Scientist: This site on an ArsR/SmtB family transcription factor from Pseudomonadota mixes oily side chains with charged and polar ones. A binder has to cover the former without stranding the latter away from water.

The target sequence is: MLENQQLISFFKALASEKRQEILIQIFLDGESHSVSEVAERANIALSTASTHLTILKREKILVSEKKGKDVLYQGNRKYLANVFQALSERFSCC

The starting minibinder, 93 residues long, is: EEEEEEEEEEEEEEREAKKEMVKFAILFAKRLIKYYRRKGKGRELVETLEERVEKLVRDLKGSSGDESELERVVLKQAREVLPFFAKFFRVLL

Predicted complex (target, then binder):
């Protein structure tokens, strides 16, 4: 279970308009995507895309895997589902 | 004395976390609704999510920054919106 400061950090990472756009427009297909693909599809600089993906990985919203010379990112759907389920249970009672 | 300060700090942190959680839920839900409408898919999902988000927004607008209203909104969000997101992320992300 995330502690309160970790939860604040988690939701601040998710609250960015650009990061929400990246998640919704690119990662909802359940597939892996490279930094360059994200940059192209989100119409942002490569370094900006890398920063956003690093932030999302730090919060475990995405996971990454190195395949050859590319780093591929993918949604961490089990973790996210578990976080939101746990928050629902934590705040639904009492 | 140090325990009282630590409890106040944790309560403030939890309140901040609740505010960030409510903010996320509204913003992300609105973006999801827009996305699925543009794709012409998920009509039932969009209608359900829109209804639940509109209730949260109305509850927040009816609040004058009252702390008890934040707790009420958080409770409704936890019961109605967070389970939706849990299922959503398990399947679609």
């Amino acid at each position: 279970m995330l502690e309160n400061q970790q939860l604040i950090s988690f939701f601040k990472a998710l609250a960015s308009e650009k990061r929400q756009e990246i998640l919704i427009q690119i990662f909802l297909d359940g597939e892996s995507h490279s930094v360059s693909e994200v940059a192209e599809r989100a119409n942002i600089a490569l370094s900006t895309a890398s920063t956003h993906l690093t932030i999302l990985k730090r919060e475990k919203i995405l996971v990454s895997e190195k395949k050859g010379k590319d780093v591929l990112y993918q949604g961490n759907r089990k973790y996210l589902a578990n976080v939101f389920q746990a928050l629902s249970e934590r705040f639904s009672c009492c | 004395e140090e325990e009282e300060e630590e409890e106040e700090e944790e309560e403030e942190e939890e309140r901040e976390a609740k505010k960030e959680m409510v903010k996320f839920a509204i913003l992300f839900a609105k973006r999801l609704i827009k996305y699925y409408r543009r794709k012409g898919k998920g009509r039932e999902l969009v209608e359900t999510l829109e209804e639940r988000v509109e209730k949260l927004v109305r509850d927040l607008k009816g609040s004058s920054g009252d702390e008890s209203e934040l707790e009420r909104v958080v409770l409704k969000q936890a019961r109605e919106v967070l389970p939706f997101f849990a299922k959503f992320f398990r399947v679609l992300l």

Colleague: The binder meets this largely helical surface with its first and third helices. All the structures and binding effects we discuss are computed predictions, not measurements. Each round modifies the parent, the best design so far.

Scientist: The first round makes M21L and R79K. Binder Met21, in helix 1, rests against target Phe11, Leu87 and Phe91, while Arg79, in helix 3, hydrogen-bonds to the backbone of target Ser92. Does the pair hurt binding?

Colleague: Yes, it hurts predicted binding. Leu21 misses target Leu87, and Lys79 touches Ser92 without the hydrogen bond. Shorter reach could matter at either position.

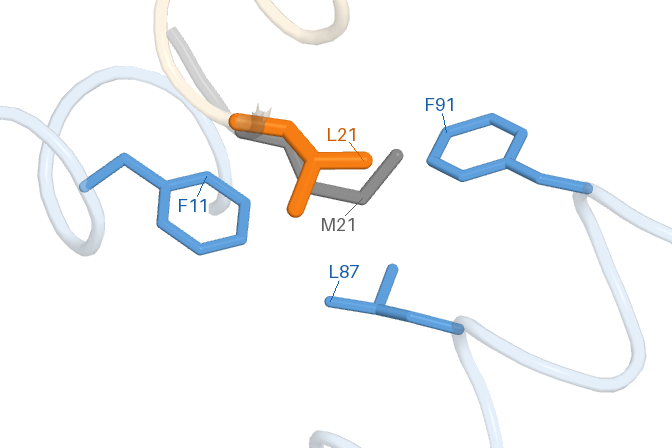
M21L beside target Phe11, Leu87 and Phe91, with the old side chain gray, the new one orange and target residues blue. Here and below, any dashes link polar atoms that lie close in one sampled model; a bond that most other predictions lack is treated as absent in the text.

Scientist: Judge F24M with A86M. Binder Phe24, in helix 1, contacts target Phe11, Leu14 and Phe84; Ala86, in helix 3, meets target Phe84 and Gln85. Does binding drop?

Colleague: Yes, it is predicted to drop sharply. Met24 loses target Phe84, while Met86 extends to target Ser88. Extra bulk at 86 may keep the helices from settling together.

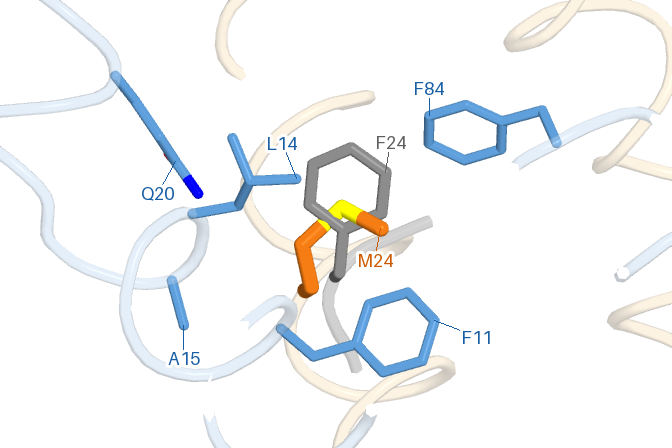
F24M among target Phe11, Leu14 and Phe84.

Scientist: Next, F24M comes with Y35H. Binder Tyr35, in helix 1, lies against target Ile24, Gln25 and Leu28. Before I order this, does it hurt binding?

Colleague: No, it's predicted to be essentially neutral, and the parent stays. Here Met24 keeps target Phe84 and adds Ala15, while His35 retains only target Ile24. That casts suspicion on A86M in the previous round.

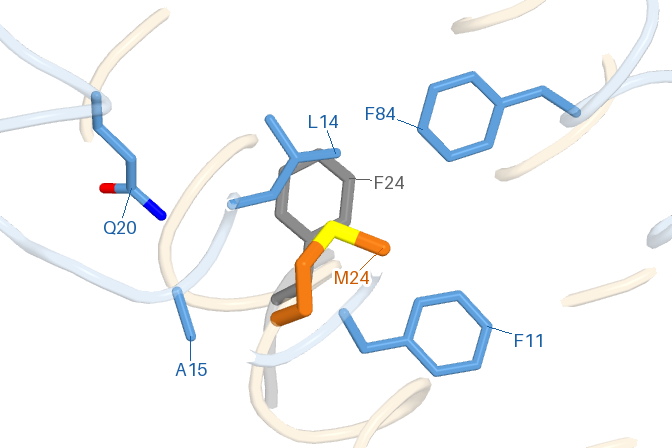
F24M with target Phe11, Leu14, Ala15 and Phe84.

Scientist: Rate S63P plus A86M. Binder Ser63 is a loop residue with no lasting target contact, and Ala86 faces target Phe84 and Gln85.

Colleague: Very harmful, the prediction says. Pro63 stays off the target and Met86 keeps alanine's partners, but binder Met21 loses target Leu87, and helix 3 contacts rearrange. Crowding at 86 again seems likely, though proline could also distort the loop.

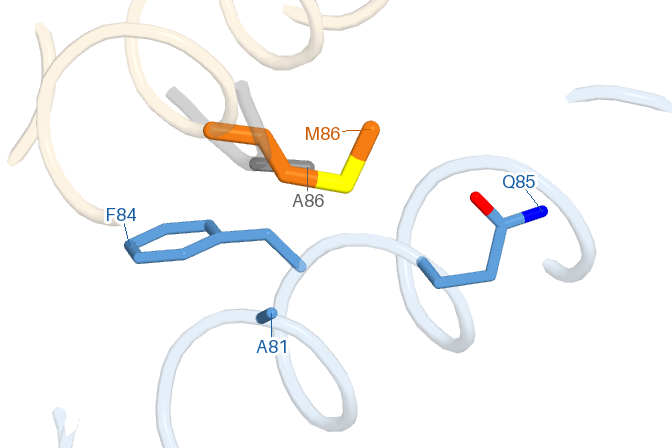
A86M near target Ala81, Phe84 and Gln85.

Scientist: Take E13F, A17P, L27K and A86W. Besides Ala86, these replace helix 1's Glu13, hydrogen-bonded to target Gln5; Ala17, touching target Leu7; and Leu27, grazing target Ala15 and Gln20. Which way does affinity move?

Colleague: Steeply downward, as modelled. No reliable binding arrangement emerges, so the new contacts are unknown. Proline within a helix and bulky tryptophan at 86 are both plausible causes.

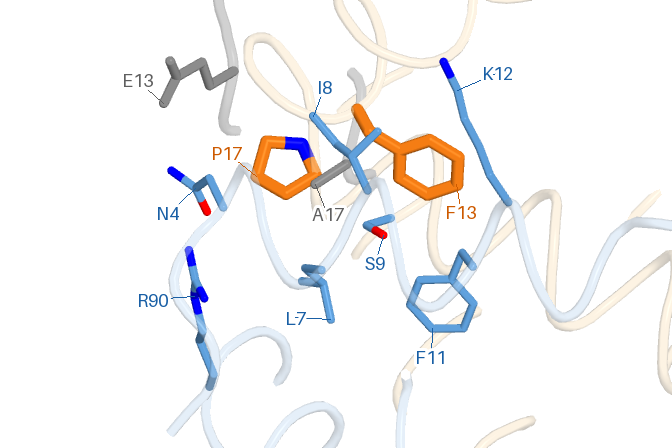
E13F and A17P, laid onto the parent's pose, near target Leu7, Ile8 and Phe11.

Scientist: Now E14R, A17L, Y35H and A86G. The new position is binder Glu14, in helix 1, which touches target Asn4 and Phe91 and forms a salt bridge with Arg90. Is the set enhancing, neutral or detrimental?

Colleague: Detrimental to computed affinity. Arg14 loses the salt bridge, His35 holds only target Ile24, and Gly86 merely brushes the target. Leu17 spreads over target Leu7, Ile8 and Phe11, but charge reversal and glycine's weak helix preference may outweigh that.

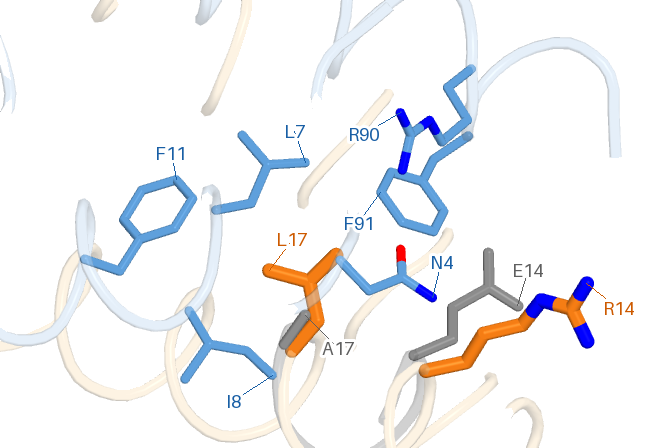
A17L and E14R with target Leu7, Ile8, Phe11 and Arg90.

Scientist: Consider K18W with A78L. Binder Lys18, in helix 1, leans on target Phe91. Ala78, in helix 3, nestles against target Ser88, Phe91 and Ser92, its backbone hydrogen-bonding to both serines. Do these substitutions hurt?

Colleague: Yes, expected binding weakens. Trp18 still meets Phe91, but Leu78 only skims it and loses the serines. Leucine probably prevents the close approach those backbone bonds need, although tryptophan may contribute.

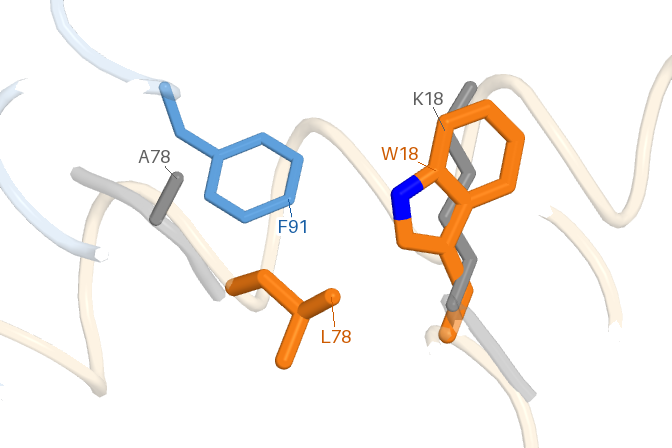
A78L and K18W around target Phe91, with the old binder laid onto the new pose.

Scientist: Judge E13Y, A17I, F28Q and R79H. Binder Phe28, in helix 1, covers target Gln20 and Ile24; the other old residues meet target Gln5, Leu7 and Ser92. Does binding drop?

Colleague: Yes, heavily in the prediction, and there is no trustworthy placement to inspect. Polar glutamine may cover Ile24 poorly, and beta-branched isoleucine suits a helix less well than alanine.

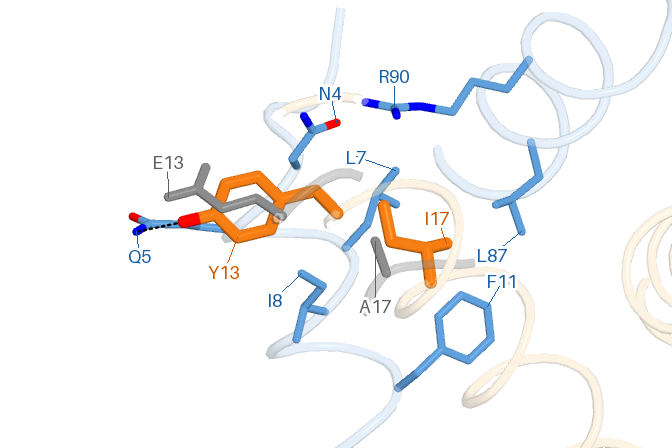
A17I and E13Y near target Gln5, Leu7, Ile8 and Phe11.

Scientist: M21L returns with R31Q. Binder Arg31, in helix 1, forms a salt bridge with target Glu17, hydrogen-bonds to Gln20 and touches Ile24. Before it goes on the order sheet, does binding suffer?

Colleague: Yes, modelled binding suffers. Gln31 finds hydrogen bonds to target Gln25 but gives up the salt bridge, and Leu21 keeps only target Phe11. The new bonds apparently don't repay those losses.

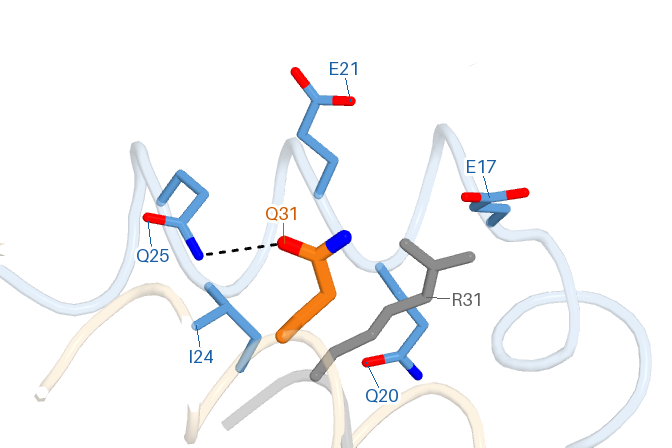
R31Q among target Glu17, Gln20, Ile24 and Gln25.

Scientist: Rate F24V with V91Q. Binder Phe24 spans target Phe11, Leu14 and Phe84, whereas Val91, in helix 3, hardly reaches target Arg77.

Colleague: Harmful, most likely, going by the prediction. Val24 trades target Phe84 for Ala15, and Gln91 has no stable partner. The binder shifts, and its Glu13 loses target Gln5. Valine may be too short to bridge the patch.

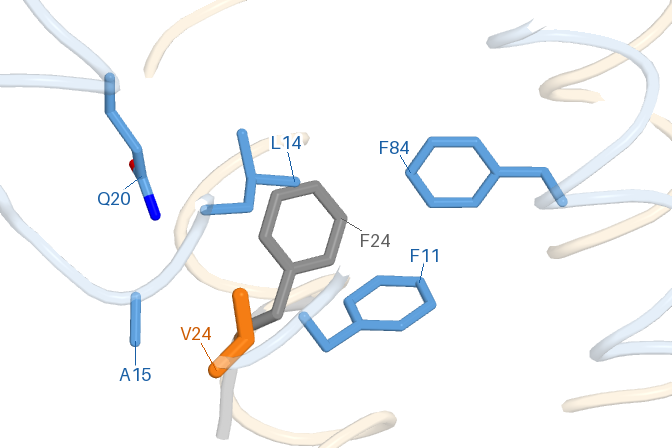
F24V beside target Phe11, Leu14, Ala15 and Phe84.

Scientist: M21L and F28L replace the methionine on target Phe11, Leu87 and Phe91 and the ring on target Gln20 and Ile24. Where does affinity go?

Colleague: Far downward, by computation, with no dependable complex from which to read contacts. Both replacements are hydrophobic, which suggests that shape and reach matter as well as oiliness.

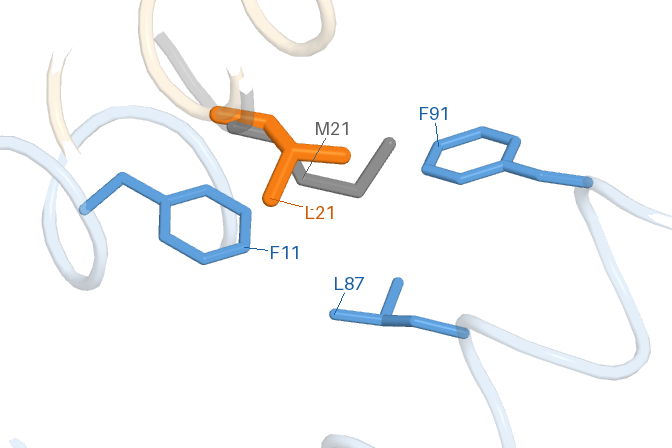
M21L with target Phe11, Leu87 and Phe91.

Scientist: Classify F24K, L82I, A86S and F89A. All the old residues touch target Phe84. In binder helix 3, Leu82 also meets target Leu87 and Ser88, and Phe89 meets target Leu80.

Colleague: Strongly detrimental to predicted affinity, and the binder's position becomes uncertain. Putting a charge into an oily patch while removing aromatic rings plausibly undoes the packing around Phe84.

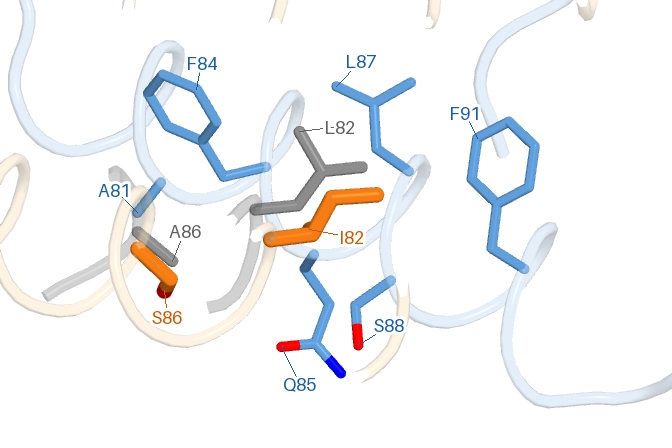
L82I and A86S near target Phe84, Gln85, Leu87 and Ser88.

Scientist: Next are E14R, L82M, A86M and L93F. We know the first three positions; Leu93, the binder's terminal loop residue, contacts target Phe27, Leu28, Gly75 and Leu80. Does this hurt binding?

Colleague: Yes, it is predicted to hurt badly. Phe93 gains a backbone hydrogen bond to target Arg77, but Arg14 loses the salt bridge, and Met82 and Met86 retain only target Phe84. That fits crowding at 86 without isolating it.

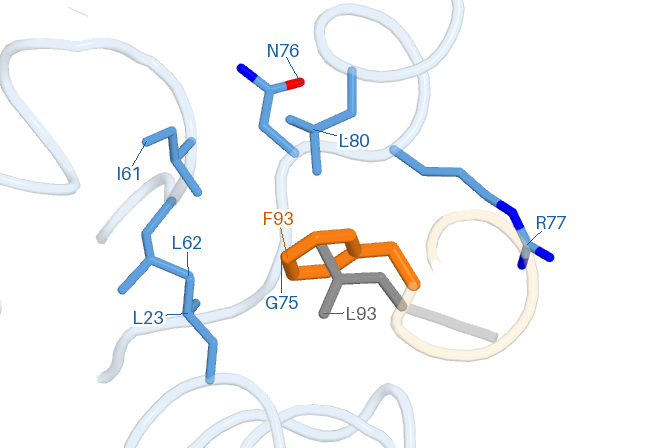
L93F beside target Gly75, Arg77 and Leu80.

Scientist: Judge A17L with R52Y. Binder Ala17 touches target Leu7, and Arg52, in helix 2, has no regular target contact. Does binding drop?

Colleague: No, predicted binding climbs, and both substitutions enter the new parent. Leu17 reaches target Leu7, Ile8, Phe11 and Phe91, while Tyr52 stays off the interface. Leucine filling spare hydrophobic space is the likelier explanation, though the two aren't separated. Its earlier companions may have masked a benefit.

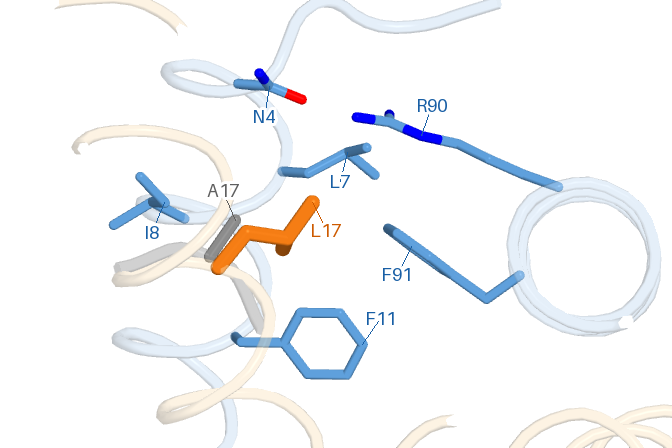
A17L among target Leu7, Ile8, Phe11 and Phe91.

Scientist: On that parent come E2G, L82F, P83R and L93A. Binder Glu2, in helix 1, has no steady partner. Leu82 meets target Phe84, Leu87 and Ser88; neighboring Pro83 meets that serine; and Leu93 touches target Phe27, Leu28 and Gly75. Before I order it, does it hurt?

Colleague: No, it actually helps modelled binding, and all four carry forward. Phe82 keeps leucine's partners and adds target Phe11. Arg83 only grazes Ser88, and Ala93 moves to target Arg77. A fuller aromatic cluster is an appealing reason, but the credit belongs to the set.

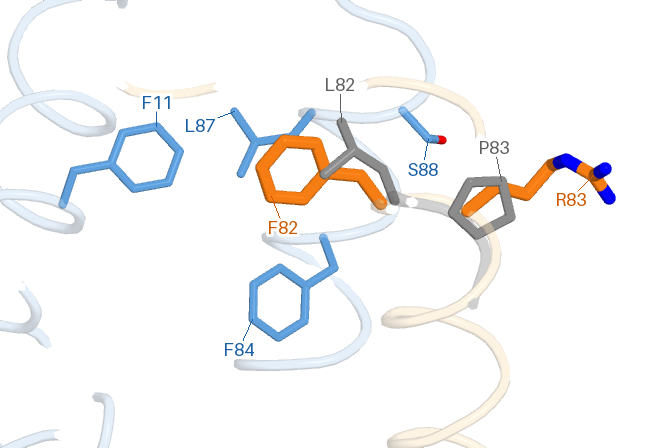
L82F and P83R with target Phe11, Phe84, Leu87 and Ser88.

Scientist: Rate F24M with R79K. Binder Phe24 keeps its original partners, and Arg79 now touches target Ser88 and Ser92 and hydrogen-bonds to Phe91's backbone.

Colleague: Most likely harmful to binding, as computed. Met24 keeps the same partners, and Lys79 keeps the hydrogen bond but leaves both serines. Since F24M is tolerated alongside Y35H, losing arginine's broader contact may be the cost, though this parent differs.

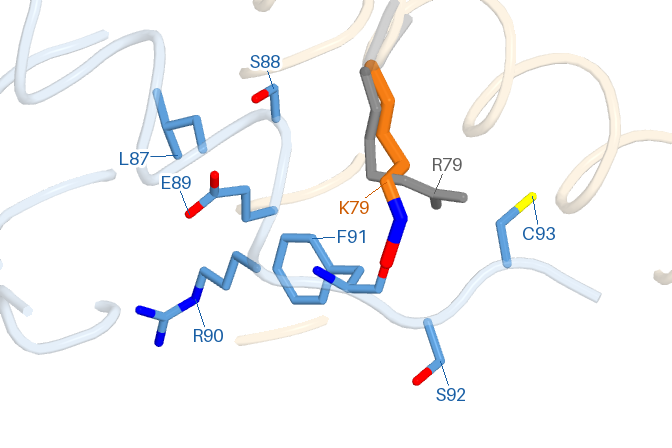
R79K near target Ser88, Phe91 and Ser92.

Scientist: Which design is best overall?

Colleague: The one carrying E2G, A17L, R52Y, L82F, P83R and L93A. Its interface is confidently modelled, and it is predicted to bind better than the start.

Its sequence is: EGEEEEEEEEEEEERELKKEMVKFAILFAKRLIKYYRRKGKGRELVETLEEYVEKLVRDLKGSSGDESELERVVLKQAREVFRFFAKFFRVLA

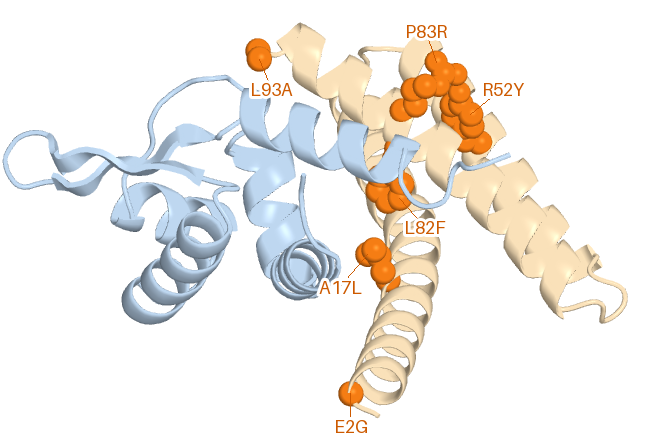
The whole final complex, with the target pale blue, the binder pale orange and side chains that differ from the start as orange spheres.

Scientist: So what does this target want from a binder?

Colleague: The predictions favor well-fitted hydrophobic side chains around target Phe11, Phe84, Leu87 and Phe91: on the binder, leucine at 17, long, flexible methionine at 21, and phenylalanine at 24, 82 and 89. Methionine can sometimes serve at 24. They also favor keeping binder Phe28 over target Ile24, with arginines at 31 and 79 to combine reach with hydrogen bonding.

Keep alanine at binder positions 78 and 86, where room appears limited; even glycine and serine at 86 occur only in variants predicted to be weaker. Avoid proline at 17, leucine at 21, valine or lysine at 24, and charge reversal at 14. Because the substitutions all come in groups, each of these preferences remains an inference.